The binder covered a largely helical surface near the N-terminus of a bacterial L-2-amino-thiazoline-4-carboxylic acid hydrolase, where aromatic and aliphatic side chains lay alongside charged ones. All structures and binding changes described here came from a computer model's assessment of each variant, not from experiment.

The target sequence was: MISCTEFIPAYSEGFKFIENLGGRKELEKFWSELSDLYLTDSLQRLMQEKGLAGAFDYWSHSLNEEAADFTMILDEDKGEFSIDLHKCPSKGMLLELKHMTPYHSYCDHCPALYKPIAEGLGYTYTSEIDCDNASCKITIKKP

The starting design, a 94-residue minibinder, was: MFEIFFELLAKYVVKFIGNDDGFDKVASKPKEFLEKSQDKKDEDDAPYIMIKRIIALLAIRKEKEDDDDDDDEEEEEELLEELKEILEKIEKKK

Backbone model:
Amino acid sequence: MISCTEFIPAYSEGFKFIENLGGRKELEKFWSELSDLYLTDSLQRLMQEKGLAGAFDYWSHSLNEEAADFTMILDEDKGEFSIDLHKCPSKGMLLELKHMTPYHSYCDHCPALYKPIAEGLGYTYTSEIDCDNASCKITIKKP
Amino acid sequence: MFEIFFELLAKYVVKFIGNDDGFDKVASKPKEFLEKSQDKKDEDDAPYIMIKRIIALLAIRKEKEDDDDDDDEEEEEELLEELKEILEKIEKKK
């Protein structure tokens, strides 16, 4: 398998391509379809089976595989799960490239992918994104 | 995620062949780009070159549509086959 790091420039270029062809609306539609195809048997299945612990399992596997700099908190008593990405492995990699300009709203794909999954299961999903510094915080709460 | 991403992108590539206004914005000299990037597609660990080659192929296909209306389905199959070959080269590096 080619690592996720090797694919990150292709994601950014693909977003530019779709926006150039059909505008931001078409890119959001692409993100919605990508969410359904990618997350139904992964994040969604885990959360259906385990609730917030499923989200913890999904991101702990994903973020440790990328050796990301993050803090995750699962507070089952409050019904709250949060991720503080101190340096996003995806946008952080794009900031290191000298000969490629990242898609101007690259970080928007994350809520576009994850929010429909969490909300479709009845949770609230919020995020605080600092895309210029490749950092963000995601919070998922029980209803 | 790259395999699902690329397969979905290929479907968008096919879907937008008939909406040609965006192709001119993406690749102004598609044949020149394909020639300059030919060796890089075989050795390249940077998947964004492959995406740009897809854009160039779409621009070339748009030029063909002005000249040949009867073979649209065959041309779509040829584009899909080229995209599949690019994806297979990526998978062989796994």
């Amino acid at each position: 398998m080619i690592s996720c790091t090797e694919f990150i420039p292709a994601y950014s270029e693909g977003f530019k391509f779709i926006e150039n062809l059909g505008g931001r609306k078409e890119l959001e539609k692409f993100w919605s379809e990508l969410s359904d195809l990618y997350l139904t048997d992964s994040l969604q299945r885990l959360m259906q089976e385990k609730g917030l612990a499923g989200a913890f399992d999904y991101w702990s596997h994903s973020l440790n595989e990328e050796a990301a700099d993050f803090t995750m908190i699962l507070d089952e008593d409050k019904g709250e799960f949060s991720i503080d990405l101190h340096k996003c492995p995806s946008k952080g990699m794009l900031l290191e490239l000298k000969h490629m300009t990242p898609y101007h709203s690259y970080c928007d794909h994350c809520p576009a992918l994850y929010k429909p999954i969490a909300e479709g299961l009845g949770y609230t999903y919020t995020s605080e994104i600092d895309c210029d510094n490749a950092s963000c915080k995601i919070t998922i709460k029980k209803p | 995620m790259f395999e699902i991403f690329f397969e979905l992108l290929a479907k968008y590539v096919v879907k937008f062949i008939g909406n040609d206004d965006g192709f001119d914005k993406v690749a102004s000299k598609p044949k020149e780009f394909l020639e300059k990037s030919q060796d890089k597609k075989d050795e390249d660990d940077a998947p964004y070159i492959m995406i740009k080659r897809i854009i160039a192929l779409l621009a070339i296909r748009k030029e063909k549509e002005d000249d040949d209306d009867d073979d649209d389905e065959e041309e779509e199959e040829e584009l899909l086959e080229e995209l599949k070959e690019i994806l297979e080269k990526i998978e062989k590096k796994k």

At the outset, the binder met the target through its N-terminus and first helix. Its Phe5 and Leu8 lay against the hydrophobic patch around target Phe30, while its Leu9, Val13 and Phe16 followed the stretch from target Phe17 to Gly22. Each trial was compared with the parent sequence, meaning the best design up to that point.

The first trial combined L9E and I55K, and the variant was predicted to bind more weakly. Binder Leu9, in helix 1, had rested on target Ile18, whereas Ile55, in helix 3, had no steady target contact. The variant could not be placed with confidence. Burying a carboxylate against isoleucine is generally costly, but either replacement could have been responsible.

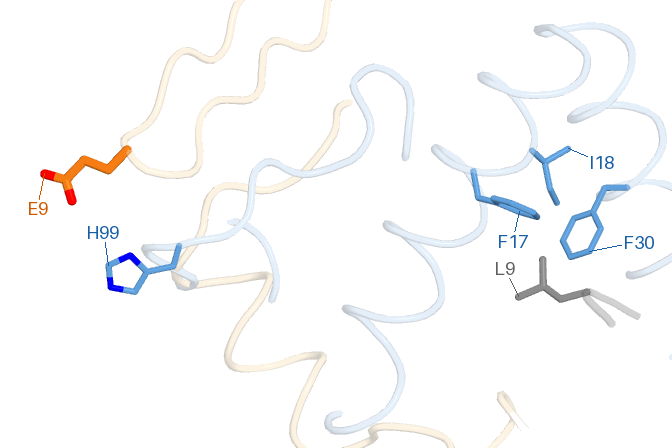
L9E laid onto the earlier pose near target Phe17, Ile18, Phe30 and His99, with the old side chain gray, the new one orange and target residues blue. Each close-up shows one of several predicted models, with close polar atoms joined by dashes; the text follows the consensus of the predictions, so the two can differ.

V13G left predicted binding essentially unchanged. The valine in helix 1 had leaned on target Phe17, which glycine hardly reached. The pose shifted, and binder Lys11 formed a salt bridge with target Glu33, perhaps offsetting the loss. The parent sequence was retained.

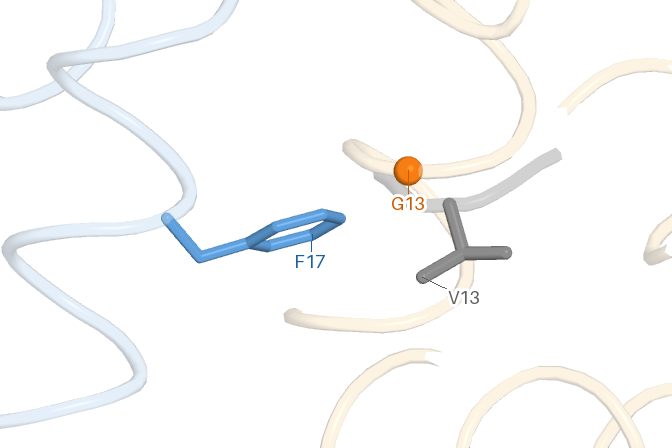
V13G beside target Phe17.

With P30M, the binder was predicted to bind much more tightly. The proline in helix 2 had made no lasting contact, but methionine reached the ring of target Phe17. As the pose shifted, binder Phe2, Phe16 and Val26 picked up target Tyr11, Ile18 and Leu21, respectively, while binder Phe5 left target Ala10. Methionine's flexible, nonpolar side chain suits an aromatic face, and removing proline may also have steadied the helix. P30M entered the parent sequence.

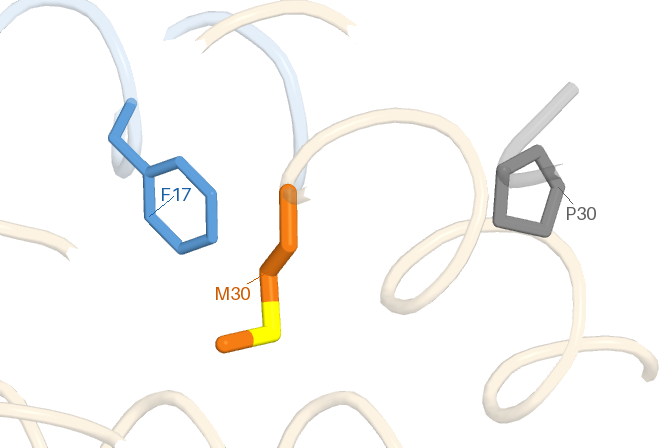
P30M and target Phe17, with the old binder laid onto the new pose.

M50A was predicted to weaken binding sharply. From helix 3, binder Met50 had stretched to target Glu13 and Phe17, and alanine held neither. Binder Phe6 and Ile49 also lost target Phe7, and binder Ala46 lost target Pro9. The long side chain probably helped seat this whole part of the binder.

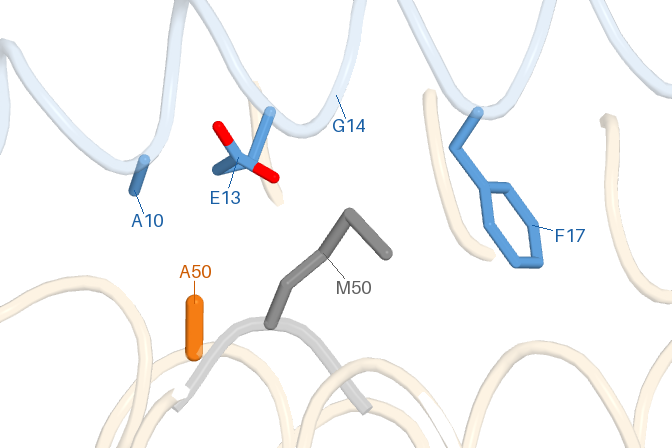
M50A near target Ala10, Glu13, Gly14 and Phe17.

The next trial, Y12L, gave a variant expected to bind more weakly. Binder Tyr12, in helix 1, had lain against target Phe30 and Glu33, hydrogen-bonding to Glu33 and to the backbone of target Lys29 and Phe30. Leucine settled against target Ile18 and Glu26 instead. Its nonpolar contacts apparently could not substitute for an aromatic ring bearing a hydroxyl.

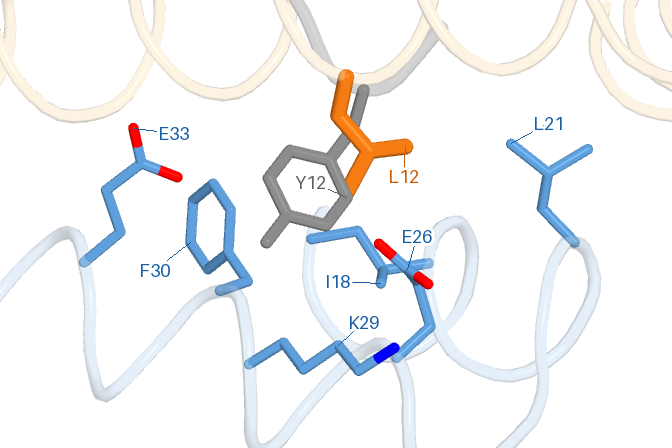
Y12L among target Ile18, Leu21, Glu26, Lys29, Phe30 and Glu33.

For K29D, the prediction was far weaker binding. Binder Lys29, in helix 2, had lain along target Phe17, Asn20 and Leu21, but aspartate made no steady contact and the pose moved. Lysine's hydrocarbon stem can cover nonpolar surface while its charge stays in water. Aspartate was probably too short and polar to do the same.

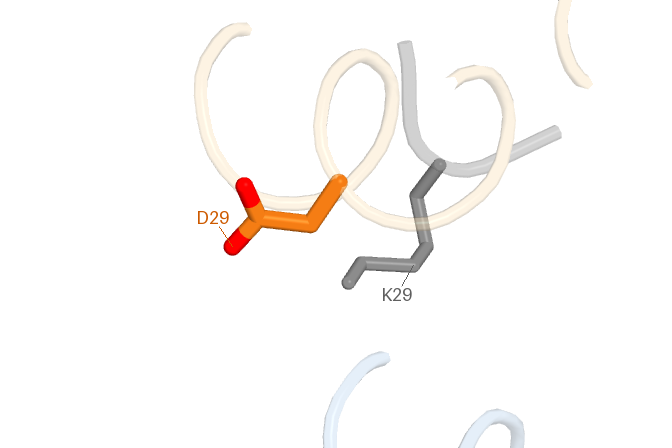
K29D, with the old binder laid onto the new pose and no target residue close enough to draw.

F33M was predicted to tighten binding. At this helix 2 position, methionine touched target Glu13 and Phe17, just as phenylalanine had. Elsewhere, binder Phe16 gained target Phe17 and binder Val26 lost target Leu21. A more flexible side chain may have let its neighbours settle around Phe17, although the contacts offered no clear explanation. F33M was carried forward alongside P30M.

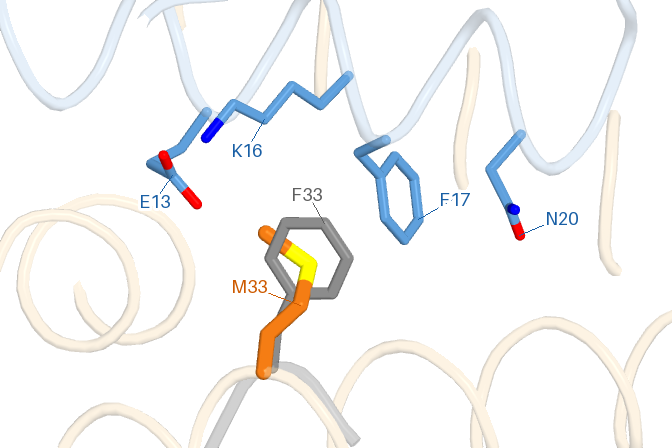
F33M near target Glu13, Lys16, Phe17 and Asn20.

After L8F, the binder was expected to bind much more weakly. Binder Leu8, in helix 1, had nestled among target Phe30, Glu33, Leu34 and Leu37. Phenylalanine lost Leu34, and target Glu33 lost both its salt bridge with binder Lys11 and its packing against binder Tyr12. The rigid ring seemingly fitted this site poorly, despite being hydrophobic too.

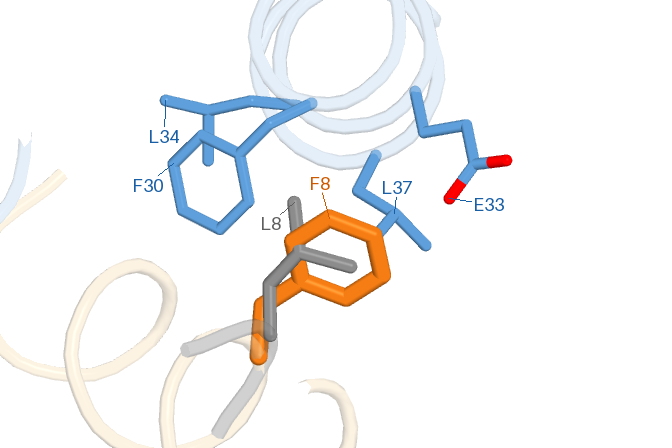
L8F among target Phe30, Glu33, Leu34 and Leu37.

K41I and E43K were introduced together, and the pair was predicted to bind more tightly. Both lay in the binder loop between helices 2 and 3, with no steady target contact before or after. Binder Leu9 and Val26 gained target Phe17, and binder Tyr12 gained target Lys29, while binder Phe6 lost target Phe7 and Ala10. The effect was presumably indirect and could not be assigned to either replacement. Both joined the parent sequence.

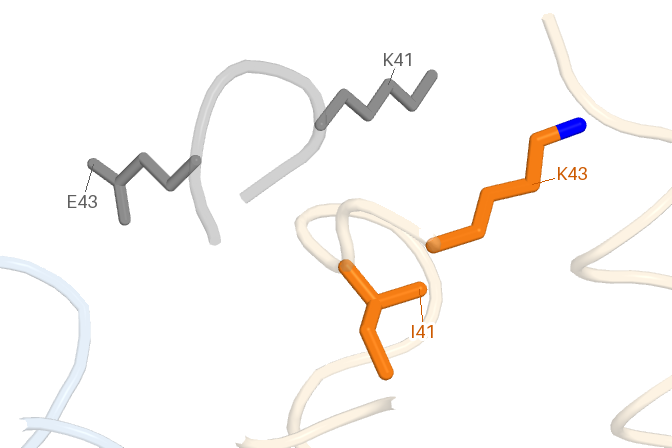
E43K and K41I, with the old binder laid onto the new pose and no target residue close enough to draw.

Y12L was then tried on this updated parent sequence, and it was predicted to bind far more weakly. The tyrosine had touched target Glu26, Lys29, Phe30 and Glu33, with hydrogen bonds to Glu33 and the Phe30 backbone. With leucine, no reliable pose emerged, again suggesting that the ring and hydroxyl helped position helix 1.

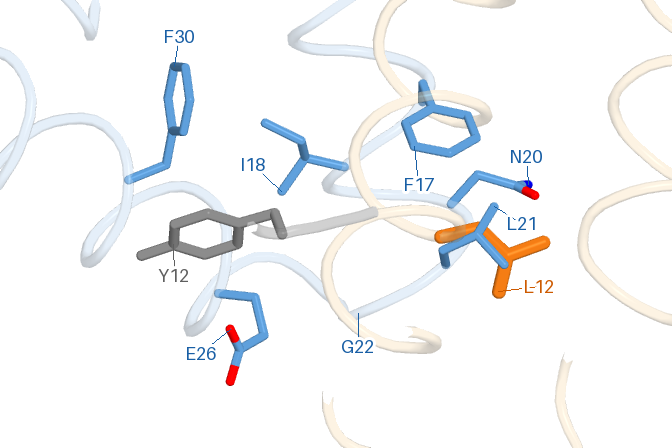
Y12L laid onto the earlier pose near target Phe17, Ile18, Leu21, Glu26 and Phe30.

A large loss of predicted binding followed D45G. Neither aspartate nor glycine at this loop position held the target, and the only contact lost was between binder Tyr12 and target Lys29. That hardly explained the size of the change, though glycine may have loosened the approach to helix 3.

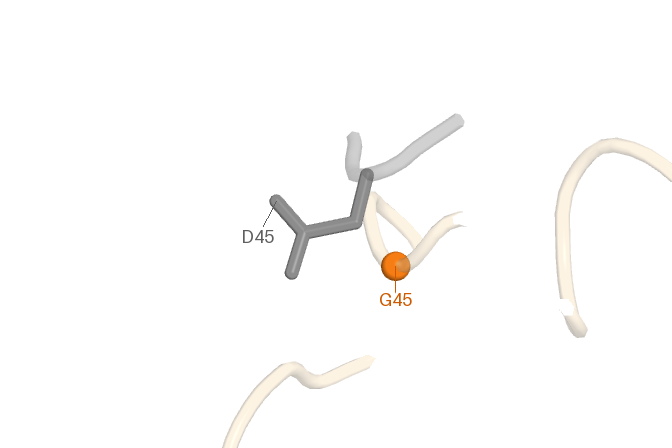
D45G, with the old binder laid onto the new pose and no target residue close enough to draw.

The F16K variant was computed to bind much more weakly. Binder Phe16, in helix 1, had covered target Phe17, Ile18, Leu21 and Gly22, whereas lysine only grazed Leu21 and Gly22. The salt bridge from binder Lys11 to target Glu33 also disappeared. A slender, charged side chain was probably a poor cover for this broad nonpolar patch.

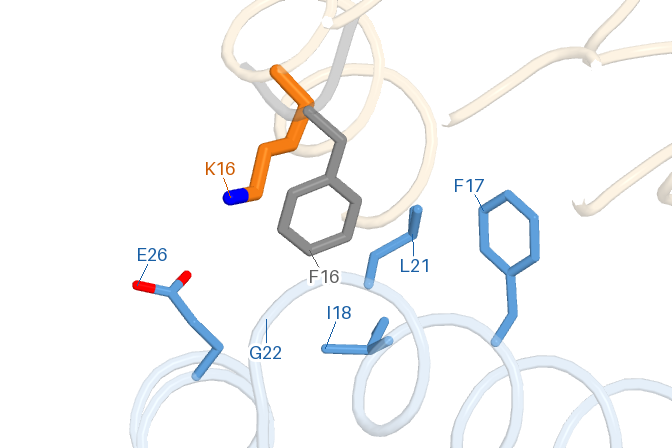
F16K near target Phe17, Ile18, Leu21, Gly22 and Glu26.

F5E was also predicted to bind far more weakly. Binder Phe5, early in helix 1, had sat among the rings of target Tyr11, Phe15 and Phe30. The glutamate variant had no trustworthy pose, so its contacts could not be read, but an aromatic cluster offers little to compensate a buried negative charge.

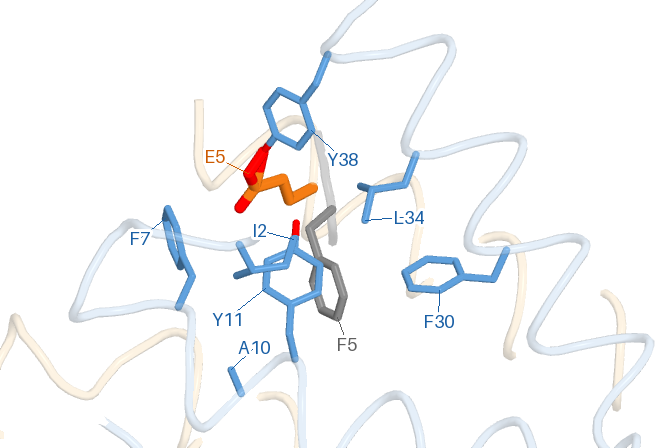
F5E near target Phe7, Ala10, Tyr11, Phe30, Leu34 and Tyr38.

At the same position, F5L gave much weaker predicted binding. Leucine preserved the nonpolar character of the side chain facing target Tyr11, Phe15 and Phe30, yet the model again could not place the binder confidently. Together, the two trials suggested that the site needed the size or flat shape of a ring as well as hydrophobicity.

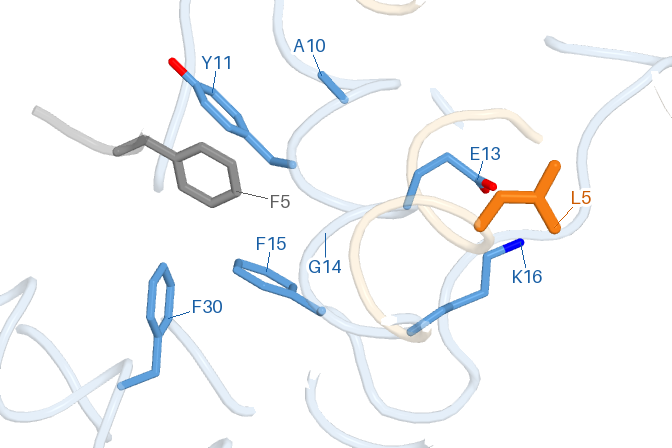
F5L laid onto the earlier pose near target Ala10, Tyr11, Gly14, Phe15 and Phe30.

With A46S, the binder was expected to bind far more weakly. Binder Ala46, at the start of helix 3, had touched target Phe7, and serine did not keep that contact. Binder Leu9 and Phe16 also lost target Phe17, amid other rearrangements. A hydroxyl may have suited the neighbouring ring less well than a bare methyl group did.

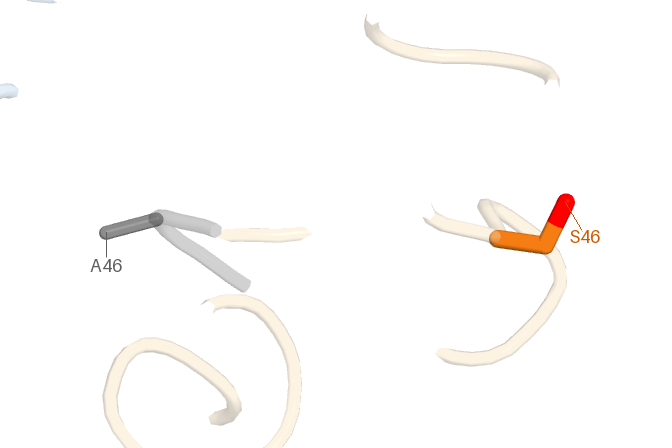
A46S, with the old binder laid onto the new pose and no target residue close enough to draw.

L9M weakened predicted binding considerably. Binder Leu9 had spanned target Phe17 and Ile18. Methionine kept Ile18 but turned toward target Gly14 and Phe30, and both it and binder Phe16 lost Phe17. Branched leucine seemed to fit here better than an unbranched chain of similar volume.

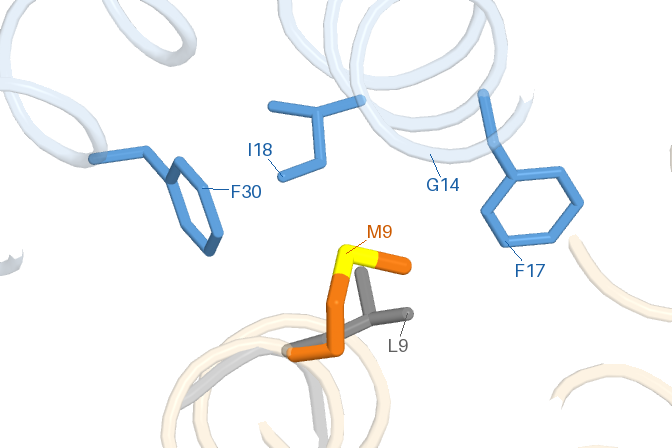
L9M among target Gly14, Phe17, Ile18 and Phe30.

When Y12L was paired with K40Y, the variant was predicted to bind much more weakly. Leucine again moved to target Ile18 and Glu26, giving up the tyrosine's hydrogen bonds. At the end of helix 2, binder Lys40 had touched target His99, and Tyr40 added target Met100. The pose shifted as well. Y12L alone had already been costly, so the effect of K40Y remained unknown.

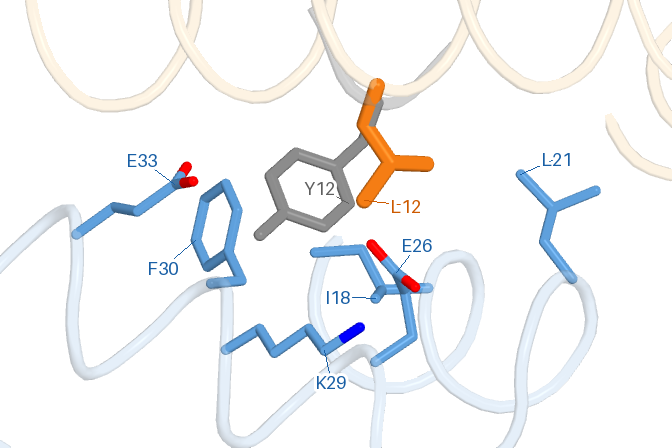
Y12L among target Ile18, Leu21, Glu26, Lys29, Phe30 and Glu33.

K40E, on its own, was computed to bind far more weakly. Glutamate scarcely reached target His99, which the lysine had lain against. Further away, binder Met1, Leu9 and Tyr12 lost target Leu34, Phe17 and Lys29, respectively, although other contacts formed. The shorter reach or the reversed charge could have mattered, and this trial did not separate them.

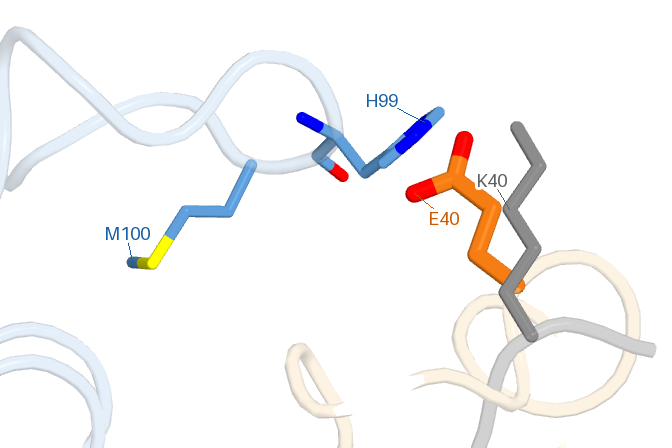
K40E near target His99 and Met100.

The combination of V14T and D44G was predicted to bind more weakly. Neither binder position, in helix 1 and the loop respectively, steadily touched the target before or after. Still, binder Leu9 lost target Phe17, and binder Phe16 lost target Phe17 and Ile18. A change in the binder's own shape was plausible, but the responsible replacement could not be identified.

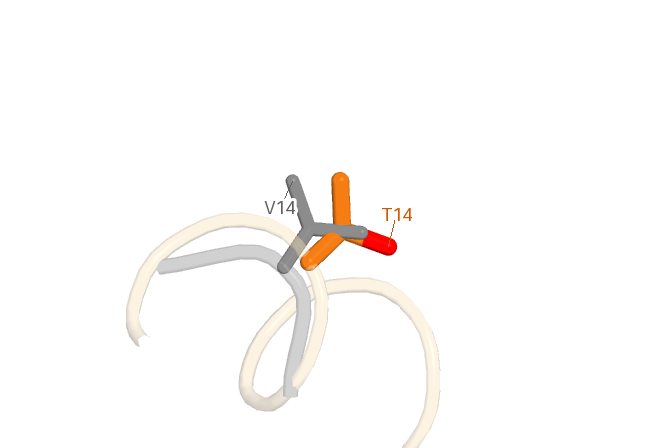
V14T, with no target residue close enough to draw.

The best design overall carried P30M, F33M, K41I and E43K. It had a confidently modelled interface and was predicted to bind much more tightly than the starting design.

Its sequence was: MFEIFFELLAKYVVKFIGNDDGFDKVASKMKEMLEKSQDKIDKDDAPYIMIKRIIALLAIRKEKEDDDDDDDEEEEEELLEELKEILEKIEKKK

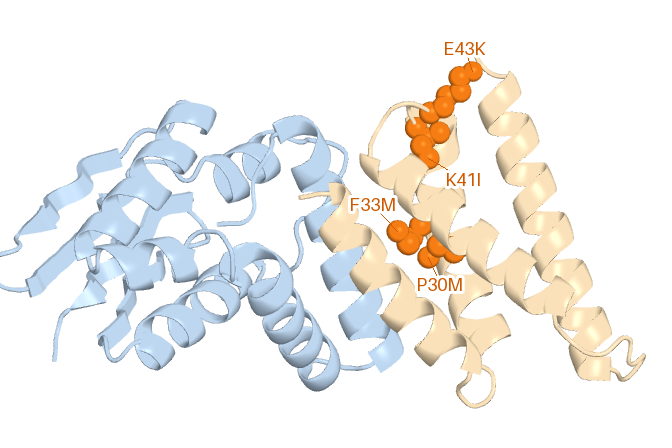
The whole final complex, with the target pale blue, the binder pale orange and the side chains that differ from the start as orange spheres.

For this target, the predictions favored a first helix with closely fitted hydrophobic side chains. They called for phenylalanine at binder position 5 against target Tyr11, Phe15 and Phe30, leucine at 8 beside target Leu34 and Leu37, leucine at 9 on target Phe17 and Ile18, and phenylalanine at 16 over the patch around target Leu21. Position 12 was best served by tyrosine, able both to pack and to hydrogen-bond near target Glu33. Position 13 tolerated losing its side chain in the starting design.

From the other helices, the predictions favored long side chains on and around target Phe17, namely the binder's Lys29, Met30 and Met50, with methionine also preferred to phenylalanine at 33. Binder Ala46 suited target Phe7, and binder Lys40 suited target His99. In the loop, Ile41 and Lys43 were favored as a pair, and Asp45 over glycine. The changes to avoid were charged groups on the nonpolar patches, shortening of the long contacting side chains, and even conservative hydrophobic swaps at binder positions 5, 8 and 9, where shape appeared to matter as much as hydrophobicity.